# Fitting a minibinder to the oxidase ustYa

An oily side chain gains by leaving water, while a charged one pays a price for it unless a partner is waiting. The site considered here, on the oxidase ustYa from Agaricomycetes, mixes both kinds of chemistry: hydrophobic side chains lie among arginines, histidines and an aspartate, spread over helices, strands and loops. A binder has to accommodate them together.

The target sequence is: MLWSSSHSLTAWTFSGTTKYSYVAHDFPFSIPITGENPQRVRLTVEESANYPLSGWDSDDVWRSLGSNSAGYVRLGPLNRLFTLTMFHEMHCLRMLNLAFDPSNILSDDHITHCLGYLRQQVLCHPDLTLEPAGWQDRDLNSGEGATHLCWDWEAVYRLVDDNWSTWKRTREELVCDNSGVCVE

The starting design, a helical minibinder of 93 residues, is: MSEEAYEVILALAEELRKKLKDAKEEYGDDDDEAIQGLQFGVFALEDAIIYEDESKEILIDFAENYKDAARDQADEVVEAVLDAAQKAIDALE

The predicted pose of the binder on its target:
Amino acid sequence: MLWSSSHSLTAWTFSGTTKYSYVAHDFPFSIPITGENPQRVRLTVEESANYPLSGWDSDDVWRSLGSNSAGYVRLGPLNRLFTLTMFHEMHCLRMLNLAFDPSNILSDDHITHCLGYLRQQVLCHPDLTLEPAGWQDRDLNSGEGATHLCWDWEAVYRLVDDNWSTWKRTREELVCDNSGVCVE
Amino acid sequence: MSEEAYEVILALAEELRKKLKDAKEEYGDDDDEAIQGLQFGVFALEDAIIYEDESKEILIDFAENYKDAARDQADEVVEAVLDAAQKAIDALE
């Protein structure tokens, strides 16, 4: 029986071919994907104890927002390294969390970079969702914050994770073939 | 990451931070390629410490990308950044 699909079966995938060399500035403006946009998802802003400001395990939670490849992708015939902006923003949030730990090893330049990056991304993609100002109005429907209509960010995680998995196989094949024989 | 690798990578980050400070005093322009190369070298080393399980992959990926980006430059800074990255990679073996 064929799977009768929602948007999950038509989610974004990488384009099969490209006219770019990925050398110097010869790469596309954005990650080369095709397919129908996934169904939007709802996010209601909430106060969460799961993302603490500090503590011995705080960094583990903030780190978990990254992809399996820390937000990196490999593109083009030479497997050139790129970062995707969404994950650069996640990296910046993690760095800001680490900055509250007085034992952190981060330079002030790194933290300043992260603040500046996030500021610019907020300005680049202004969210026009209305939030009532009164606390009574906030409790009227959901009990906490405003609800936003978002892209299904799980589709982005799948794209990045698929890319990384393909890269790891390619990398293993190159090393494995060093002697002219590959056993795995 | 071993304690030995951690200490090596931290020392390399501190070394590049000093070179970055000196370069900022000499050139004075945050958009200068030498300053940006040192800055992202420092970030890569700091990231390697912070990500732990992905440290080697982060450093290899940084070094490969930076070498490609700077391939037409015969620059003391480029050599220093790549040398620090390689020493950090070696410490993770």
């Amino acid at each position: 029986m064929l799977w009768s699909s929602s948007h999950s079966l038509t989610a974004w995938t990488f384009s099969g071919t490209t006219k770019y060399s990925y050398v110097a500035h010869d790469f596309p403006f954005s990650i080369p994907i095709t397919g129908e946009n996934p169904q939007r998802v709802r996010l209601t802003v909430e106060e969460s104890a799961n993302y603490p400001l500090s503590g011995w395990d705080s960094d583990d939670v903030w780190r978990s927002l990254g992809s399996n490849s820390a937000g990196y992708v490999r593109l083009g015939p030479l497997n050139r390294l790129f970062t995707l902006t969404m994950f650069h923003e996640m990296h910046c949030l993690r760095m800001l969390n680490l900055a509250f730990d007085p034992s952190n090893i981060l330079s002030d330049d790194h933290i300043t970079h992260c603040l500046g990056y996030l500021r610019q991304q907020v300005l680049c993609h202004p969210d026009l969702t209305l939030e009532p100002a009164g606390w009574q109005d906030r409790d009227l429907n959901s009990g906490e914050g405003a609800t936003h209509l978002c892209w299904d960010w799980e589709a982005v995680y799948r794209l990045v994770d698929d890319n990384w998995s393909t890269w790891k196989r390619t990398r293993e094949e190159l090393v494995c073939d060093n002697s002219g024989v590959c056993v795995e | 990451m071993s304690e030995e690798a951690y200490e090596v990578i931290l020392a390399l980050a501190e070394e590049l931070r000093k070179k970055l400070k000196d370069a900022k005093e000499e050139y004075g322009d945050d958009d200068d390629e030498a300053i940006q190369g040192l800055q992202f070298g420092v970030f890569a080393l700091e990231d390697a410490i912070i990500y732990e399980d992905e440290s080697k992959e982060i450093l290899i990926d940084f070094a490969e990308n930076y070498k490609d980006a700077a391939r037409d430059q015969a620059d003391e800074v480029v050599e220093a950044v790549l040398d620090a990255a390689q020493k950090a990679i070696d410490a993770l073996e």

All structures and outcomes here come from computer prediction, and none from experiment. Each variant is built on, and compared with, the best design so far, called the parent sequence.

## 1. L10K and E46D

Binder L10, in helix 1, rests against target I105. Binder E46, in helix 2, lies against target I105 and L106 and hydrogen-bonds to H110 and to the side chain and backbone of S107. Is the variant with L10K and E46D predicted to bind more tightly or more loosely?

Far more loosely, and the model cannot place it reliably. A charge beside I105 or a shortened acid could be responsible, and this pair cannot tell us which.

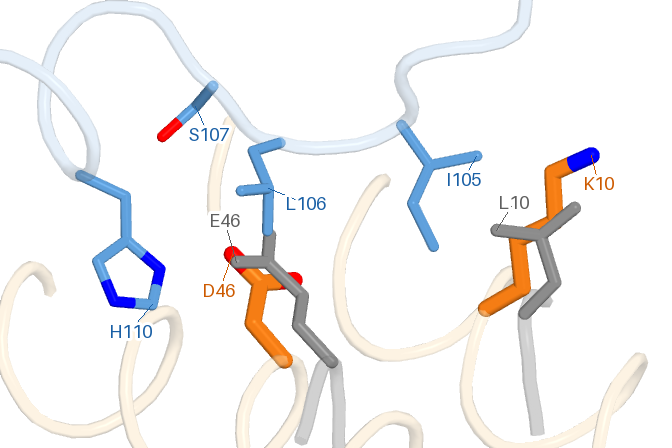
E46D and L10K near target I105, L106, S107 and H110, with old side chains in gray, new ones in orange and target residues in blue. These views use one predicted model apiece and draw its polar contacts as dashes; the description keeps to bonds found in a majority of the models.

## 2. E46M and E64D

Binder E46 bonds to target S107 and H110, while E64, in helix 3, has no consistent partner. Do E46M and E64D make for a weaker predicted binder?

Yes, much weaker, again with no trustworthy placement. Methionine cannot reproduce a carboxylate's hydrogen bonds, making it the likelier cause, though the substitutions are not separated here.

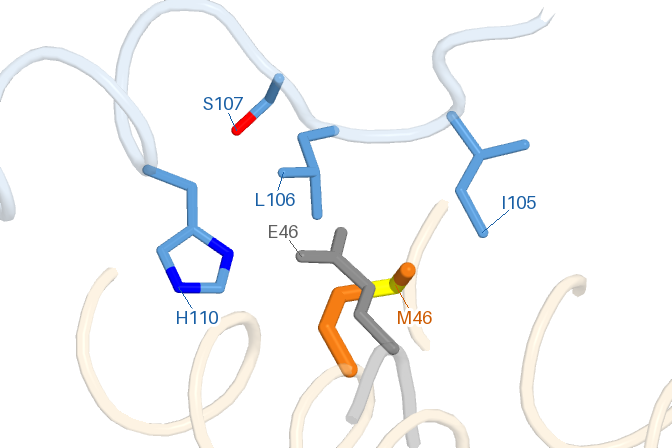
E46M beside target I105, L106, S107 and H110.

## 3. I50L

Binder I50, in helix 2, nestles among target R94, M95, L98, I105 and L106, and its backbone hydrogen-bonds to R94. Does I50L damage the modelled interface?

No, binding is predicted to benefit, and this variant becomes the parent sequence. Leucine keeps the backbone bond and the hydrophobic neighbors, though it no longer presses against R94. Moving the side chain's branch farther from the backbone may suit the patch or the helix better; the contacts alone don't explain the gain.

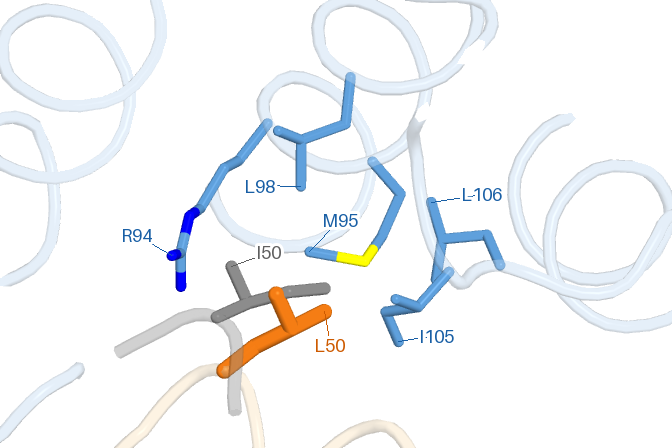
I50L among target R94, M95, L98, I105 and L106.

## 4. E46D

In the new parent sequence, binder E46 touches target I105, L106 and S107 and still bonds to S107 and H110. Does E46D alone gain or lose predicted affinity?

It loses a great deal. Aspartate still touches L106 and bonds to H110, but lets go of I105 and S107. The charge is unchanged, so the problem is probably reach: one methylene shorter, the acid cannot span both bonding partners.

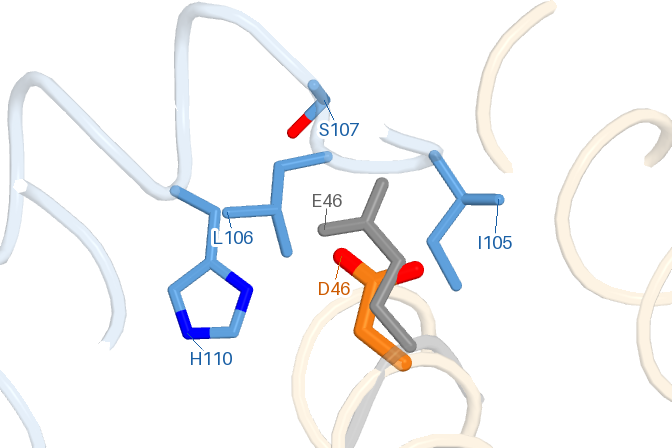
E46D with target I105, L106, S107 and H110.

## 5. L20I

Binder L20, in helix 1, only grazes target D109. Should L20I tighten or loosen predicted binding?

Neither; it comes out about the same, and the parent sequence stays. Isoleucine is just as peripheral. Elsewhere, binder Q39 gains a hydrogen bond to target D109 while binder R17 loses one to the backbone of target I105, changes that may offset each other.

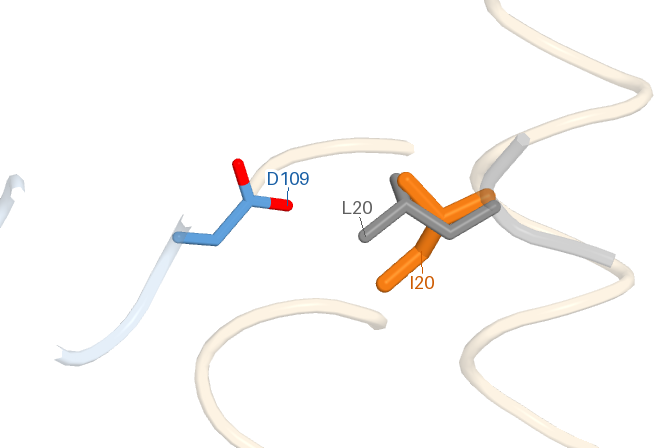
L20I next to target D109.

## 6. E46W and E57R

Binder E46 bonds to target S107 and H110, and E57, in helix 3, forms salt bridges with target R74 and R171. Is the variant with E46W and E57R expected to be a weaker binder?

Yes, far weaker, and no dependable complex emerges. Tryptophan puts a bulky ring where a carboxylate was, and arginine brings positive charge toward two other arginines. Either could be costly.

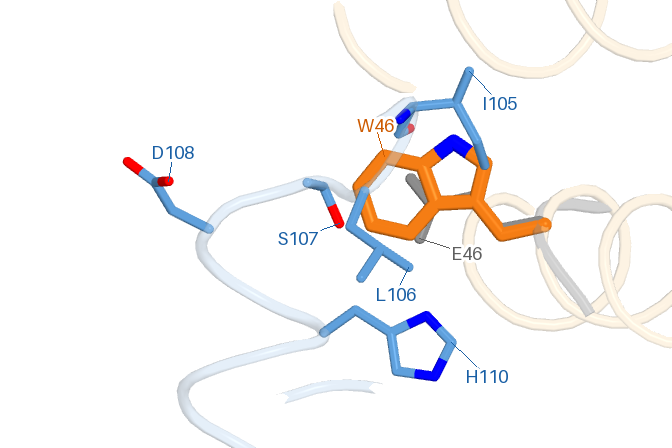
E46W, with the variant laid onto the earlier design's pose, near target I105, L106, S107, D108 and H110.

## 7. F43D

Binder F43, in helix 2, lays its ring against target D109, H110 and H113. Does F43D harm the modelled interface?

Yes, predicted binding suffers. Aspartate touches only H110, and binder L10 and E46 both lose contact with target I105. A small acid probably cannot cover the surface the ring did, and D109 may repel it.

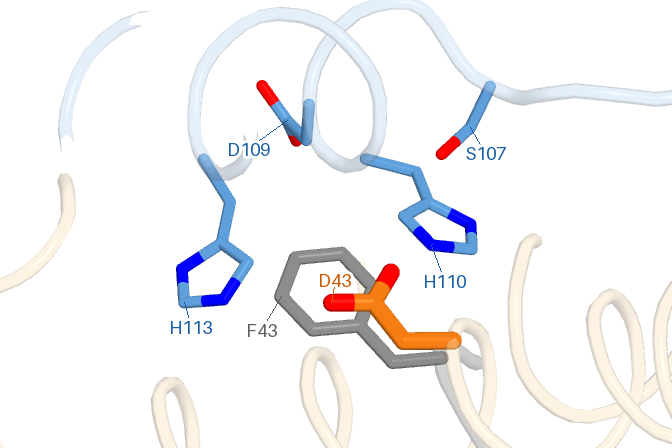
F43D near target S107, D109, H110 and H113.

## 8. E46M

Binder E46 links target S107 and H110 while leaning on I105 and L106. Does predicted affinity rise or fall with E46M alone?

It falls steeply. Methionine touches only I105 and makes none of the hydrogen bonds, and binder L10 and L50 come away from I105. Similar length is apparently not enough without the polar tip.

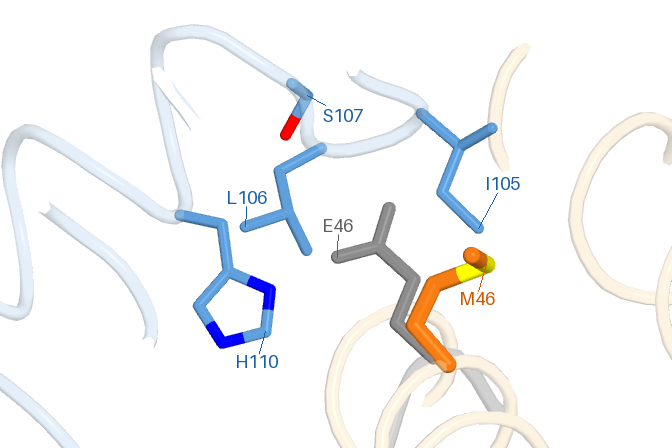
E46M alongside target I105, L106, S107 and H110.

## 9. A80I

Binder A80, in helix 4, has no regular contact with the target. Does the model have A80I binding more tightly or more loosely?

Neither; it does about as well and is not kept. Isoleucine also finds no partner, presumably being too distant. Binder R17 picks up a contact with target S107, to no evident advantage.

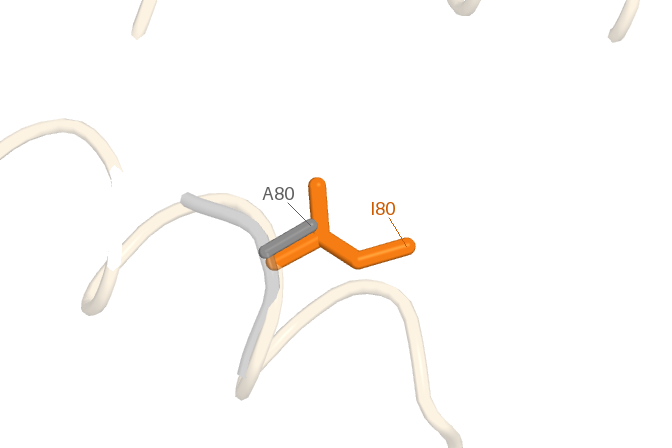
A80I, with no target residue close enough to be drawn.

## 10. Q39K and E57D

Binder Q39, in helix 2, brushes target D109, and binder E57 pairs with target R74 and R171. Do Q39K and E57D weaken predicted binding?

They strengthen it, in fact, and both enter the parent sequence. K39 settles against D109, an opposite charge, though no salt bridge appears. D57 keeps its salt bridges and also touches target W164. Binder E52 gains a salt bridge with target R63, and binder E54 meets target S69. Better charge matching or a closer fit could explain the result, but neither substitution can be credited alone.

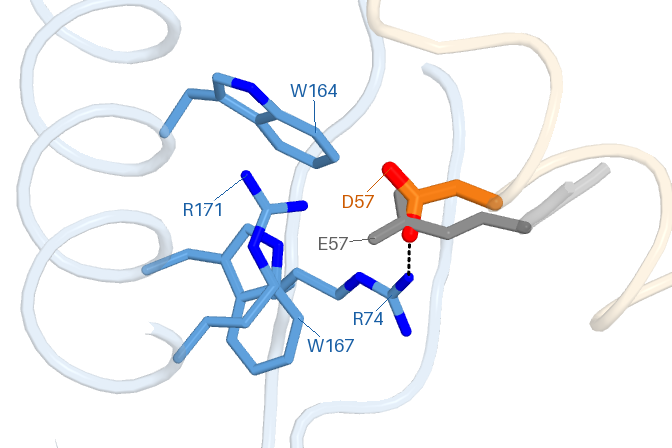
E57D with target R74, W164, W167 and R171.

## 11. E54V

Binder E54, in the loop between helices 2 and 3, sits against target S69 and A70. Does E54V hurt the modelled interface?

No, binding is predicted to improve, and V54 joins the parent sequence. Valine keeps S69 and trades A70 for target Y72 and W164, whose rings plausibly prefer a compact hydrophobic neighbor to an acid. Binder Y51 also reaches target R94. The gain comes despite losing the E52 salt bridge to target R63 and the E46 contact with target I105.

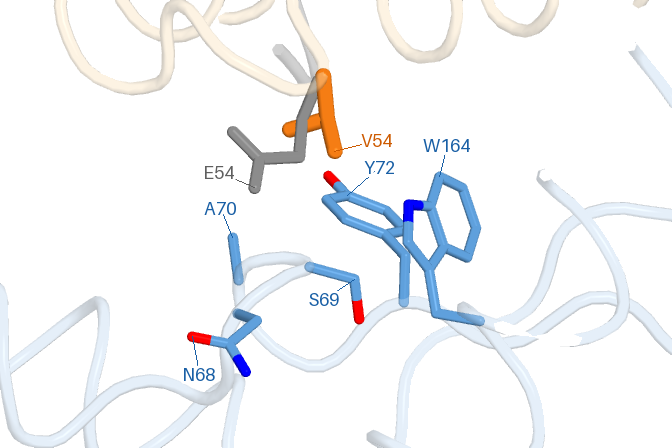
E54V near target N68, S69, A70, Y72 and W164.

## 12. L50Y

Binder L50 contacts target M95, L98, I105 and L106, with its backbone bonded to R94. Does L50Y gain or lose computed affinity?

Neither, so leucine stays. Tyrosine gives up M95, keeps the rest and adds a hydrogen bond to the backbone of I105, while binder E46 touches I105 again. The patch seems to have room for a ring, with gains and losses roughly balancing.

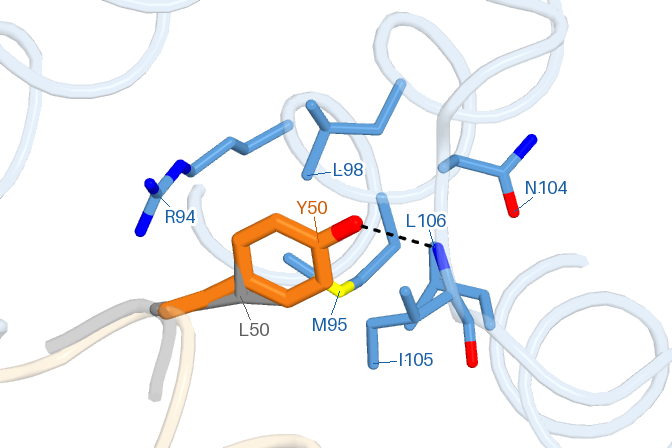
L50Y among target R94, M95, L98, N104, I105 and L106.

## 13. E46L

Binder E46 now rests on target L106 and S107, still bonded to S107 and H110. Is predicted binding tighter or looser with E46L?

Looser, and the variant is set aside. Leucine touches only target I105; binder R17 loses S107 and binder L50 loses L106. As with methionine, hydrophobic contact seems a poor exchange for the hydrogen bonds.

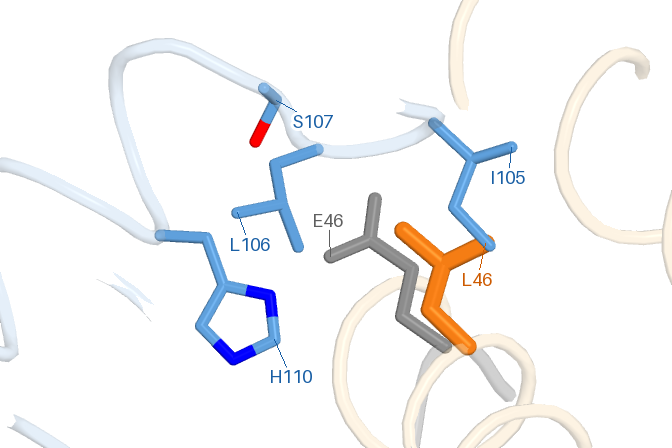
E46L beside target I105, L106, S107 and H110.

## 14. L20N

Binder L20 sits at the very edge of target D109. Does L20N make a weaker binder in the model?

Not weaker, just about equivalent, and the parent sequence is unchanged. Asparagine hydrogen-bonds to D109, while binder L50 slips off target L106. A bond at the rim competes with water and may be worth little.

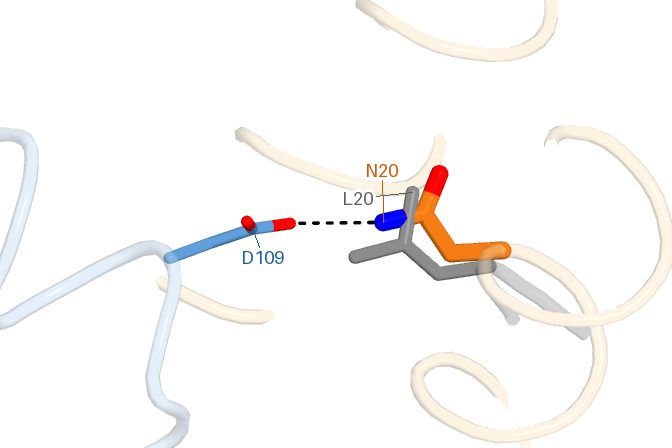
L20N next to target D109.

## 15. E46P

Binder E46 holds target S107 and H110 from within helix 2. Does E46P damage the predicted interface?

Yes, severely. The binder shifts on the target, proline scarcely reaches I105, and binder L50 loses target L106. Proline removes the carboxylate and, lacking a backbone NH, probably disturbs the helix too.

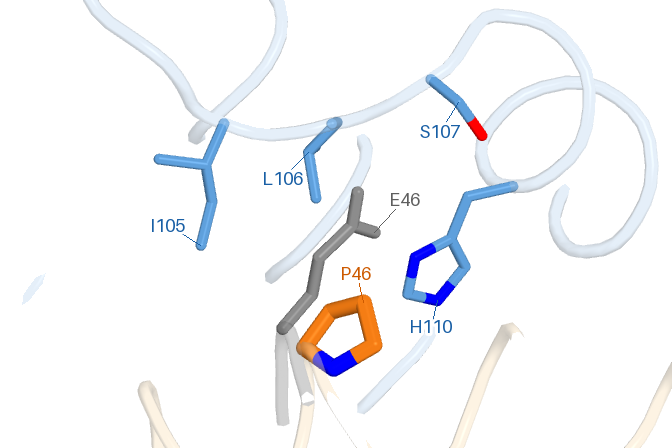
E46P near target I105, L106, S107 and H110.

## 16. V42I

Binder V42, in helix 2, makes glancing contact with target S107. Does V42I gain or lose predicted affinity?

Neither; it is essentially unchanged, and valine stays. Isoleucine remains marginal, so its extra carbon seems to find little to do. Binder E46 no longer rests against S107 but keeps its hydrogen bonds.

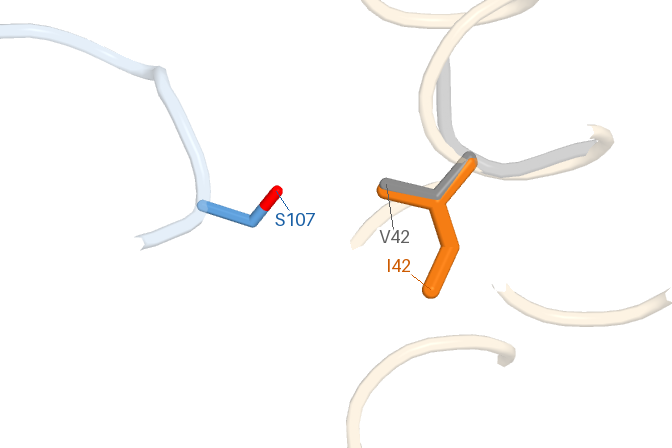
V42I beside target S107.

## What this target wants

The best design comes from variant 11. It carries Q39K, I50L, E54V and E57D and is predicted to bind far better than the start, with a confidently modelled interface.

Its sequence is: MSEEAYEVILALAEELRKKLKDAKEEYGDDDDEAIQGLKFGVFALEDAILYEDVSKDILIDFAENYKDAARDQADEVVEAVLDAAQKAIDALE

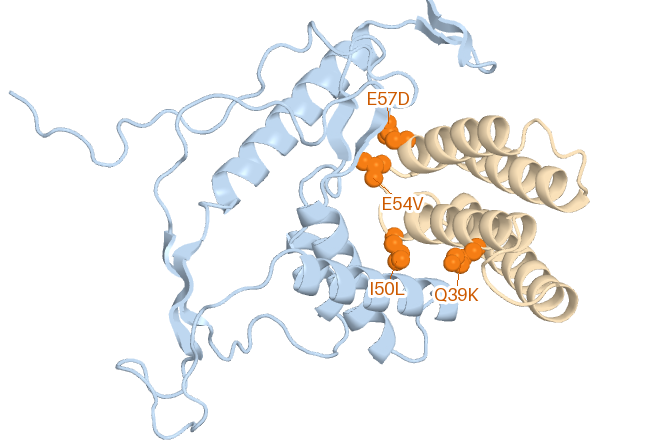
The whole final complex, with the target pale blue, the binder pale orange and the side chains that differ from the start as orange spheres.

Above all, the predictions favor glutamate at binder position 46, with the length and polar tip to bond to both target S107 and H110. On the same helix they favor phenylalanine over aspartate at 43, against the target's histidines, and leucine at 50, in the patch formed by target M95, L98, I105 and L106. Tyrosine serves about as well at 50, and isoleucine less well.

Farther along, they favor a small hydrophobic residue at binder position 54, against target Y72 and W164. An acid at 57 facing target R74 and R171 and a lysine at 39 near target D109 also fit, though D57 and K39 are supported only as a pair. Binder L10, R17, K24 and Y51 contribute contacts too, but none is tested alone.

The substitutions tried at binder positions 20, 42 and 80 make little predicted difference. What the predictions warn against is putting a small acid at 43, or replacing E46 with a shorter acid, a hydrophobic side chain or proline.